User: The target is 7-carboxy-7-deazaguanine synthase: MENKKFWSFSDSLLNDLCGLCGVVNVCYLALSKSQCTLQLAGCNFSCKGCFSSARAGAGRDVSVEDIVECMPLGRRVLIAGGEPTLQVRELLELLSLLRGRCVILSTNGYFLSDRVVEGLFGSEVHLDLKAYTESIHREYTGRSNLPVLEAVERLHRYSVDFEVETVLIPGVVDSSEIERVAEFLSSISRDISLRIIRYVPVNGFSRRPTVEELEIAVALAERHLSYVTTSVEVRNHPVGGRVKIFF

The starting nanobody, numbered sequentially along its chain, is: QVQLQESGGGLVQAGGSLRLSCTTSGFTSDNSILSWFRQAPGEEREFVGAISLNAVVVYYADSVKGRFTISRDNAKNTFYLQMNSLKTEDTAVYYCAATRKRRSSGFRASAYAYWGQGTQVTVSS

Co-folded model of the target and the binder:
């Protein structure tokens, strides 16, 4: 009786054809007391206010299994980076190996096909909707928002746990644009969560909105949605150091 | 308030079938996750499967995939666990459970705010 060894002659050929299967390009894995943050390399957007120059370099190719083995049990897993869905096969494999854990995907939503969204059932998604107005979205990111708007509908239809995040950027994505985002979301469901993020300036792109500007954006969004939150927290996070693993 | 009530448990021979029912009421969110869990004596509660409230998505634990089927009858506010090809290892108290909203946290029991009282399933050899 031939046993079920690691591989056979047929498996050897299949392994050659899938030589890149199970390998994902990674910037780093960051560990805190409560969370593992996997930072994947690459993005399909060229956002003007992004730290892309700091994260633009190529990552390292690392086996998906090795990455998961570096993730202490009992912690949340955040999959983020540039855009994780650029590596969709490896992303789905990661999600499979992480079954039973609390997993969060941070994504711009551009490549959230039905197949990917179905694979996210049971996980949490933080969806970056950069702007509702297409011309604003293109100017800010270099891409149409149409696929991202469609992704919101898919996430809702597939009952995925998700929250929409939009950065308030004076003169770019202002409070009226935040209201347009909220109005769009409410056309799908008033119960969709919106998190309004207070912009932190990068490379002289715009300025930081005031707390009053943030409060105005919240009030406008709350006209349409039942669940609106903000990010006003100070950037330097104190308690408990972070350990980064560069593969 | 959300209320969940299981029924349909009992004694069945290995290889047999049994259908559990969970009557639901009081949901205020249209995207709660409905799930079956089971607990054998001395064990922690084990996830069996989940269905979205709109019945678009169903997910099964590997140990029951292909043998168990989850479905929902919206008209009766009831969801079901059809258990086929039962094994002695399936002997447990079965619970239906629900989340407050679509938050599932990897189908961990701690994500579920609402629980039924449980129904005993005993599979005899």
């Amino acid at each position: 009786m031939e046993n079920k060894k690691f591989w056979s002659f047929s498996d050897s050929l299949l392994n050659d054809l899938c030589g890149l299967c199970g390998v994902v390009n990674v910037c780093y894995l960051a560990l805190s007391k409560s969370q593992c943050t996997l930072q994947l390399a690459g993005c399909n957007f060229s956002c003007k206010g992004c730290f892309s120059s700091a994260r633009a370099g190529a990552g390292r190719d690392v086996s998906v299994e090795d990455i998961v083995e570096c993730m202490p049990l009992g912690r949340r897993v955040l999959i983020a980076g540039g855009e994780p869905t650029l590596q969709v096969r490896e992303l789905l494999e990661l999600l499979s190996l992480l079954r039973g854990r609390c997993v969060i995907l941070s994504t711009n939503g551009y490549f959230l096909s039905d197949r990917v969204v179905e694979g996210l059932f049971g996980s949490e998604v933080h969806l970056d909707l950069k702007a509702y107005t297409e011309s604003i979205h293109r100017e800010y990111t270099g891409r149409s928002n149409l696929p991202v708007l469609e992704a919101v509908e898919r996430l809702h239809r597939y009952s995925v746990d998700f929250e929409v995040e939009t950065v308030l950027i004076p003169g770019v994505v202002d409070s009226s644009e935040i209201e347009r985002v909220a109005e769009f979301l409410s056309s799908i469901s008033r119960d969709i969560s919106l998190r309004i993020i207070r912009y932190v300036p990068v490379n002289g792109f715009s300025r930081r909105p005031t707390v009053e500007e943030l409060e105005i954006a919240v009030a406008l969004a709350e006209r349409h949605l039942s669940y609106v939150t903000t990010s006003v927290e100070v950037r330097n996070h104190p308690v408990g150091g972070r350990v980064k693993i560069f593969f | 308030q959300v209320q969940l009530q299981e029924s349909g448990g009992g004694l069945v021979q290995a290889g047999g079938s049994l259908r559990l029912s969970c009557t639901t009421s009081g949901f205020t969110s249209d995207n709660s996750i409905l799930s079956w869990f089971r607990q054998a004596p001395g064990e922690e509660r084990e996830f069996v499967g989940a269905i979205s409230l709109n019945a678009v998505v169903v997910y099964y634990a590997d140990s029951v995939k292909g043998r168990f089927t989850i479905s929902r009858d919206n008209a009766k506010n009831t969801f079901y666990l059809q258990m086929n090809s039962l094994k002695t290892e399936d002997t447990a108290v079965y619970y239906c459970a629900a989340t407050r909203k679509r938050r599932s946290s990897g189908f961990r029991a701690s994500a579920y705010a609402y629980w039924g009282q449980g129904t005993q399933v005993t599979v005899s050899s």

Model: All structures and outcomes here are computed predictions, untested by experiment.

User: Up, down or flat: how does binding change with glycine in place of the binder's Ile33 and glutamate in place of both Asn54 and Val56?

Model: Down, by prediction, so the start remains the template, the best design so far. Its Ile33 rests on target Phe121, and its Asn54 hydrogen-bonds to the backbone of target Arg157. Glycine may remove useful packing, but the variant has no reliable pose.

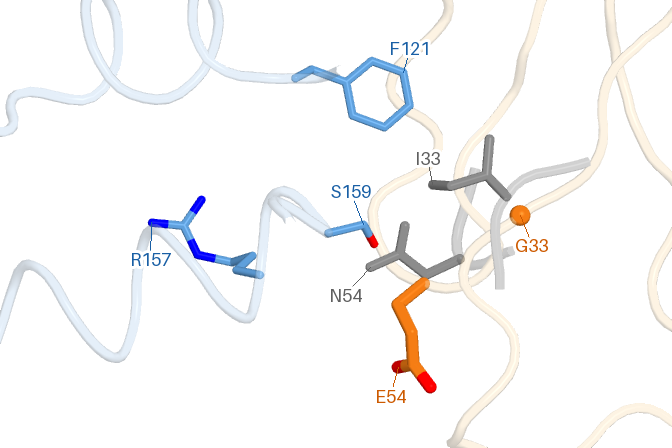
Glutamate at 54 and glycine at 33, overlaid on the template's pose near target Phe121 and Arg157, with old side chains gray, new ones orange and target residues blue. Only one of the repeated predictions is pictured each time, with dashes for its possible hydrogen bonds; the description keeps to bonds found in a majority of the models.

User: Does tyrosine in place of Arg102, with serine in place of Gly106, outperform the template?

Model: No, it is predicted to underperform. In the template's CDR3 loop, Arg102 bonds to the backbone of target Val160 and Phe162, while Gly106 pairs backbones with target Gly122. That close approach may need glycine, though the variant's placement is uncertain.

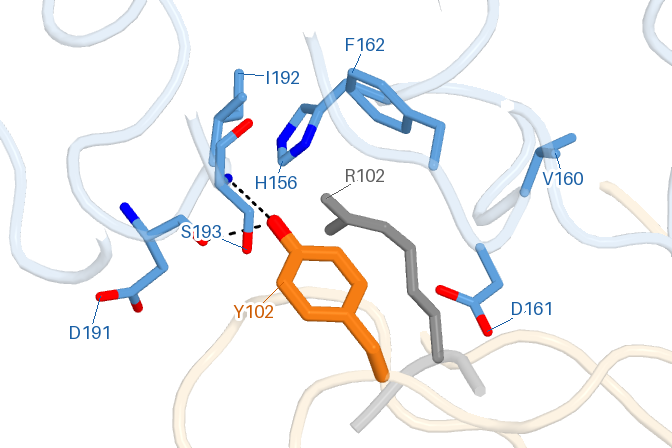
Tyrosine in place of Arg102, near target Val160, Asp161 and Phe162.

User: Would tryptophan in place of Tyr59, valine of Arg102, glutamine of Gly106 and tyrosine of Phe107 hold the target more firmly?

Model: No, less firmly, as modelled. Binder Tyr59 and Phe107 both lie against target Phe121, so this step may disturb that packing along with the CDR3 backbone bonds. No dependable pose shows what replaces them.

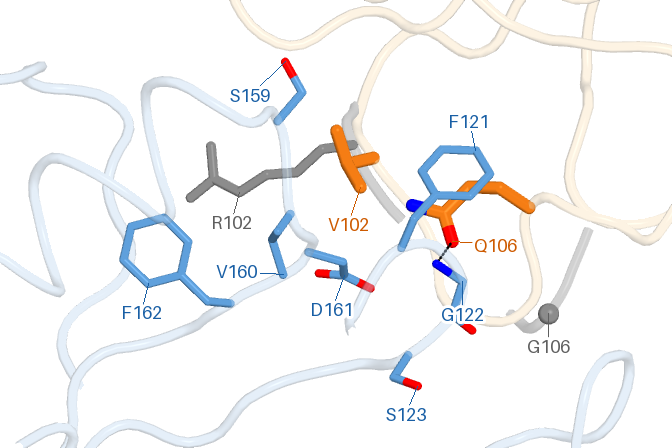
Valine at 102 and glutamine at 106, near target Gly122 and Asp161.

User: Up, down or flat for serine in place of Asn54, isoleucine of Tyr59, lysine of Arg103 and tyrosine of Arg108?

Model: Predicted binding goes down. Template Tyr59 hydrogen-bonds to target Arg99, Arg103 forms salt bridges with target Glu124 and Asp161, and Arg108 bonds to target Gly100's backbone. Isoleucine lacks tyrosine's hydroxyl, but with the new contacts unresolved, the cause stays open.

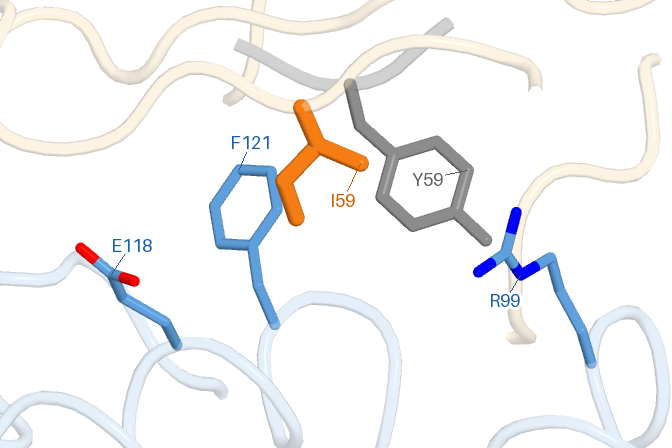
Isoleucine in place of Tyr59, near target Arg99 and Phe121.

User: Does glycine in place of Arg102, with glutamate in place of Arg108, beat the template?

Model: No, it is expected to underperform. Both arginines bond to the target's backbone, and neither replacement offers a side-chain hydrogen-bond donor, perhaps explaining why no clear pose emerges.

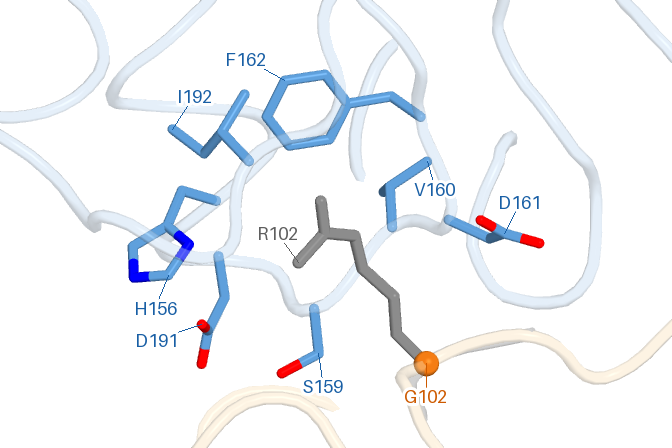
Glycine in place of Arg102, near target Val160 and Phe162.

User: Would alanine in place of Ser52, arginine of Lys101, lysine of Arg102 and threonine of Ser104 hold more firmly?

Model: Yes, far more firmly by prediction, and this becomes the template. Where Lys101 only grazes target Ser193, binder Arg101 bonds to target Asp191's backbone and lies against Tyr227, an aromatic partner suited to arginine's flat tip. Binder Lys102 bonds to target His156's backbone instead, while Ala52 keeps the Phe121 packing and Thr104 the Gly122 bond. Binder Asp30 also escapes the like charge of Asp191. No single mutation can take the credit.

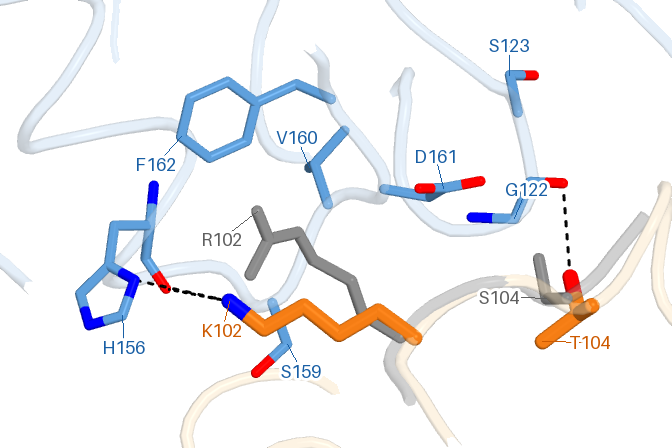
Lysine at 102 and threonine at 104, near target His156 and Gly122.

User: Up, down or flat for leucine in place of Ile51, tyrosine of Val56, glutamate of Tyr59 and asparagine of Arg103?

Model: Sharply down, as computed. Binder Glu59 gains a salt bridge to target Arg99, but neutral Asn103 loses those to target Glu124 and Asp161, and binder Thr104 loses its bond. These losses may outweigh the gains.

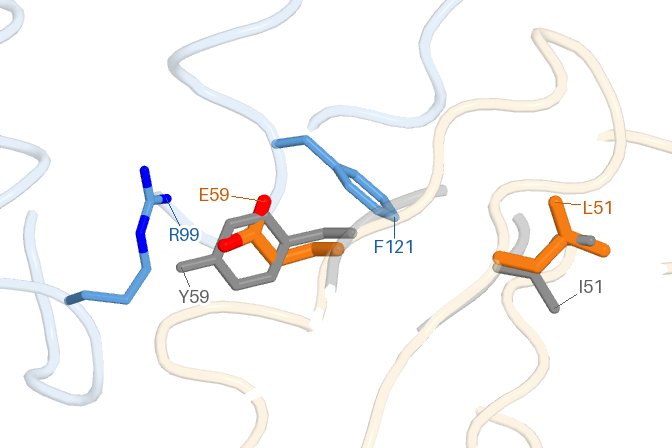
Glutamate at 59 and leucine at 51, near target Arg99 and Phe121.

User: Does tryptophan in place of Leu53, with serine in place of Val58, outperform the template?

Model: Yes, it is predicted to, and becomes the template. Neither residue at 53 touches the target steadily, and Ser58 merely brushes target Phe121, so the contacts do not explain the gain.

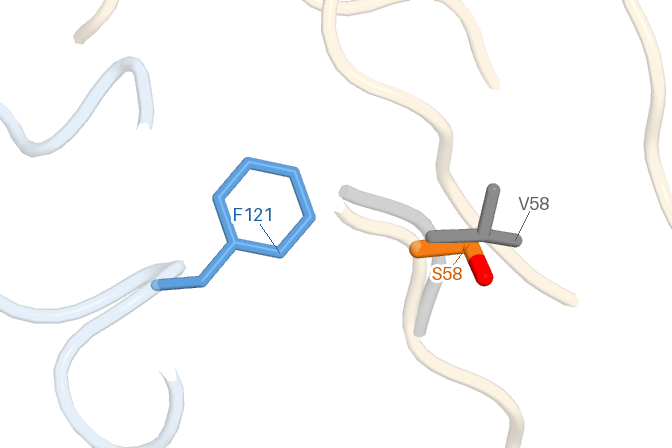
Serine in place of Val58, near target Phe121.

User: Would isoleucine in place of both Ala50 and Arg101, with histidine in place of Arg103, hold more firmly?

Model: No, the predicted hold is far weaker. Template Ala50 sits against target Phe121, while the arginines engage target Tyr227 and the acidic Glu124 and Asp161. Crowding and lost positive charge are plausible causes, though the variant cannot be placed reliably.

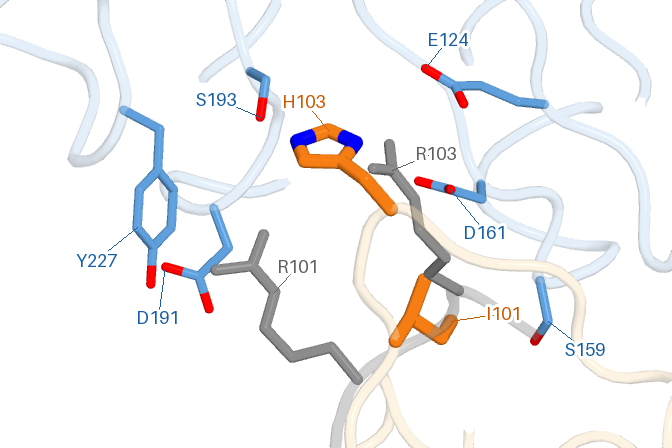
Histidine at 103 and isoleucine at 101, overlaid on the template's pose near target Asp161 and Tyr227.

User: Up, down or flat for alanine in place of Asn54 and asparagine in place of Ser105?

Model: Down, in the prediction. Binder Asn105 gains a backbone hydrogen bond to target Asp161, but Ala54 loses the bond to target Arg157, and Tyr59 its bond to target Arg99, apparently a poor trade.

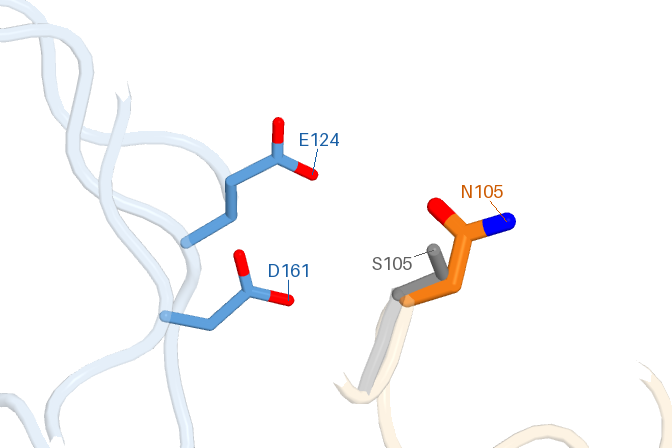
Asparagine in place of Ser105, near target Glu124 and Asp161, with the old binder overlaid on the new pose.

User: Does serine in place of Ile33, with methionine of Val57, glycine of Ser105 and tyrosine of Gly106, beat the template?

Model: No, it is predicted to fall far short. Template Ile33 and Val57 cover target Phe121. Serine offers less nonpolar surface, and tyrosine may obstruct the backbone pairing with target Gly122, though no trustworthy pose confirms this.

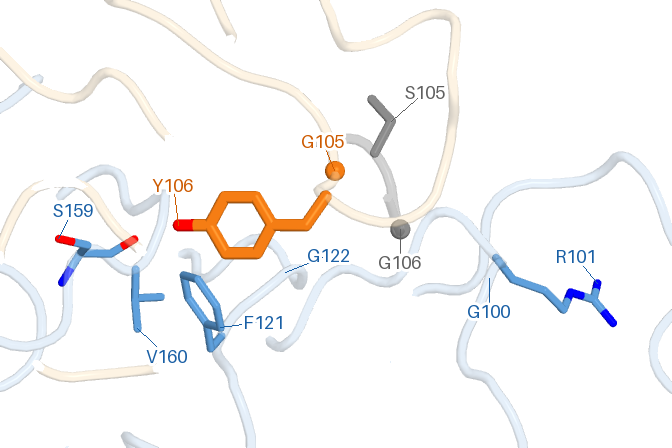
Tyrosine at 106 and glycine at 105, overlaid on the template's pose near target Phe121 and Gly122.

User: Would isoleucine in place of Ala52, tyrosine of Asn54 and tryptophan of Tyr59 hold more firmly?

Model: No, far less firmly, as modelled. Each mutation enlarges a CDR2 residue already touching target Phe121 or Arg157, which suggests overcrowding, although the new contacts are unknown.

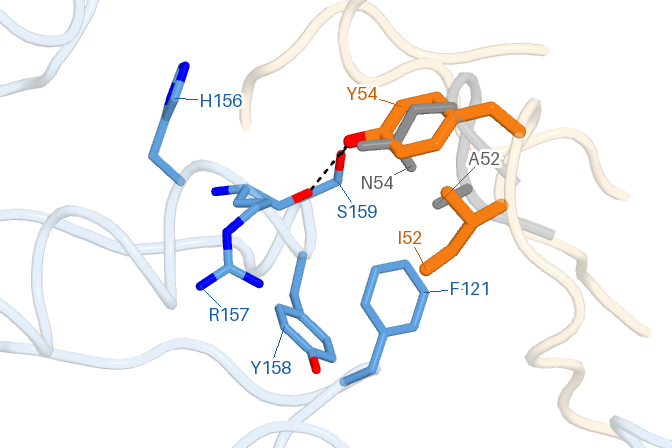
Tyrosine at 54 and isoleucine at 52, near target Phe121 and Arg157.

User: Up, down or flat for alanine in place of both Ser32 and Asn54, with glycine in place of Arg100?

Model: Up, by prediction, making this the template. CDR1 engages: Ala32 gains a backbone bond to target Ser159, and Asp30 and Asn31 meet target His156. Binder position 100 has no steady contact before or after. The bonds from binder positions 54 and 59 are again lost, so the CDR1 contacts may more than compensate.

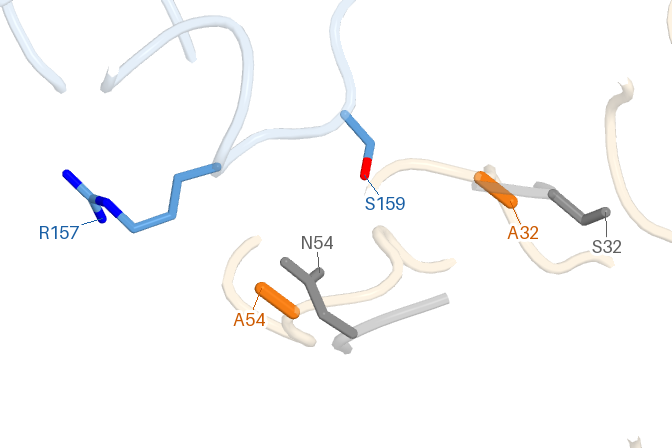
Alanine in place of Asn54 and Ser32, near target Arg157 and Ser159.

User: Does threonine in place of Ser58, with glycine in place of Ser105, outperform the template?

Model: No, they are predicted to perform alike, and the template stays. Thr58 still only skims target Phe121. Gly105 gives up serine's packing against target Cys102 and Ser123 and its bond to Val103's backbone, suggesting these are dispensable.

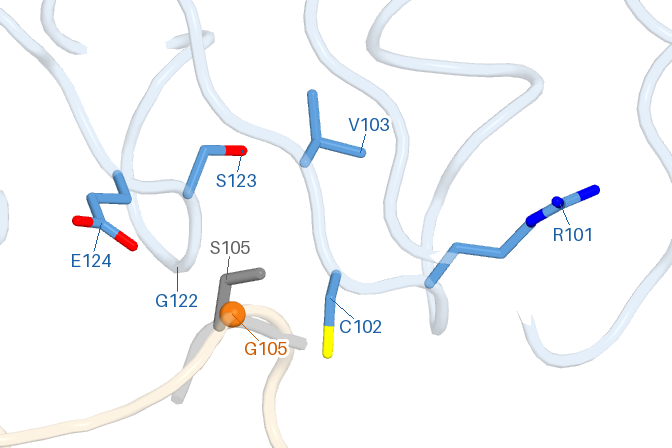
Glycine in place of Ser105, near target Cys102, Val103 and Ser123.

User: Would tryptophan in place of Val56 and tyrosine in place of Val57 hold more firmly?

Model: No, the expected hold is much weaker. Binder position 56 loses target Arg157, 57 loses target Tyr158, and the template's backbone bonds from Ala32 and Trp53 to target Ser159 disappear. The large rings may prop the loops away from a surface that valines fit.

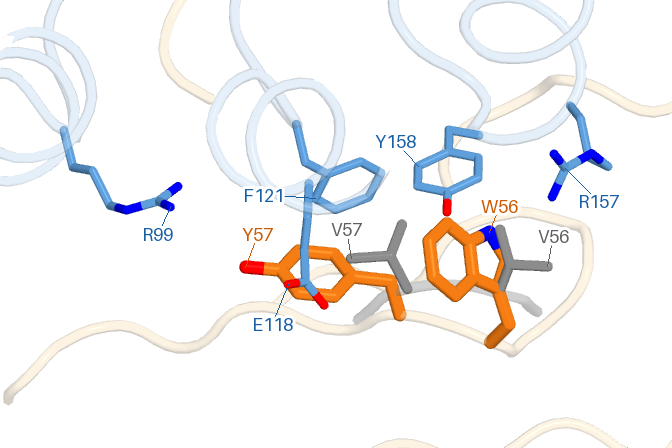
Tyrosine at 57 and tryptophan at 56, near target Glu118, Phe121 and Tyr158.

User: Up, down or flat for valine in place of Ile33, threonine of Ala54 and phenylalanine of Arg103?

Model: Flat, as computed, so the template stays. Val33 keeps the packing against target Phe121, and Thr54 restores a bond to target Arg157's backbone. In this template Arg103 simply leans on target Asp161, without salt bridges, which may be why phenylalanine can substitute.

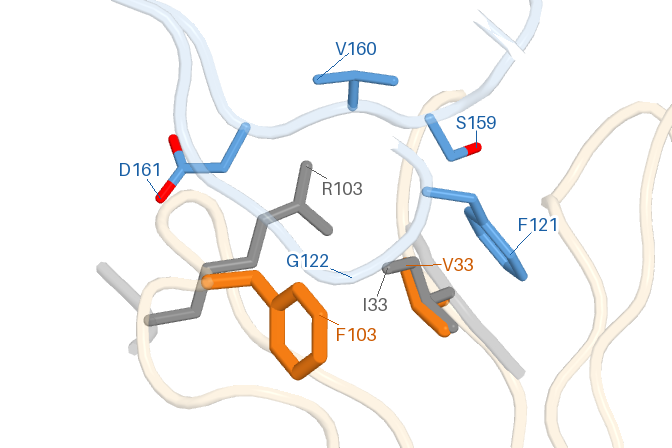
Phenylalanine at 103 and valine at 33, near target Asp161 and Phe121.

User: Which design is best overall?

Model: The design from step thirteen, predicted to bind far better than the start, carries Ala32, Ala52, Trp53, Ala54, Ser58, Gly100, Arg101, Lys102 and Thr104: QVQLQESGGGLVQAGGSLRLSCTTSGFTSDNAILSWFRQAPGEEREFVGAIAWAAVVSYYADSVKGRFTISRDNAKNTFYLQMNSLKTEDTAVYYCAATGRKRTSGFRASAYAYWGQGTQVTVSS

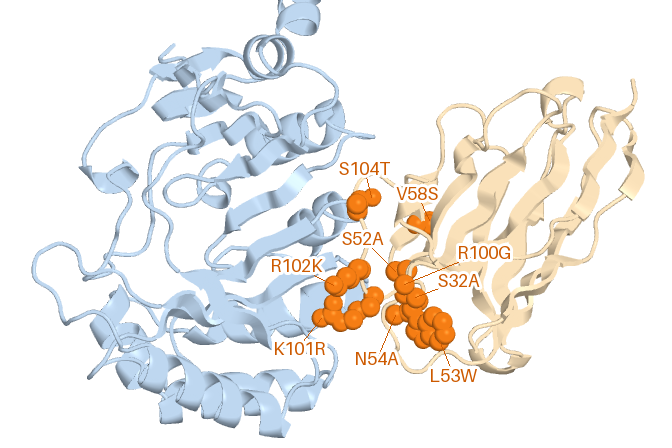
The final complex, with the target pale blue, the binder pale orange and mutated side chains as orange spheres.

User: What does this target want from a binder?

Model: The predictions favor a snug nonpolar cradle around target Phe121: alanines at binder positions 50 and 52, compact branched residues at 33 and 57, and aromatic Tyr59 and Phe107. Beside it, binder Val56 fits against target Arg157 and Tyr158.

They also favor polar anchors around the cradle: CDR1 on target His156 and Ser159, binder Gly106 paired with target Gly122, and binder arginines at 101 and 108 reaching target Tyr227 and Gly100. Position 103 appears to accept arginine or phenylalanine against target Asp161, and 105 serine or glycine.

They disfavor extra bulk at binder positions 50, 52, 56, 57, 59 and 106, and glycine or serine at 33. Since every step combines mutations, these preferences remain inferences.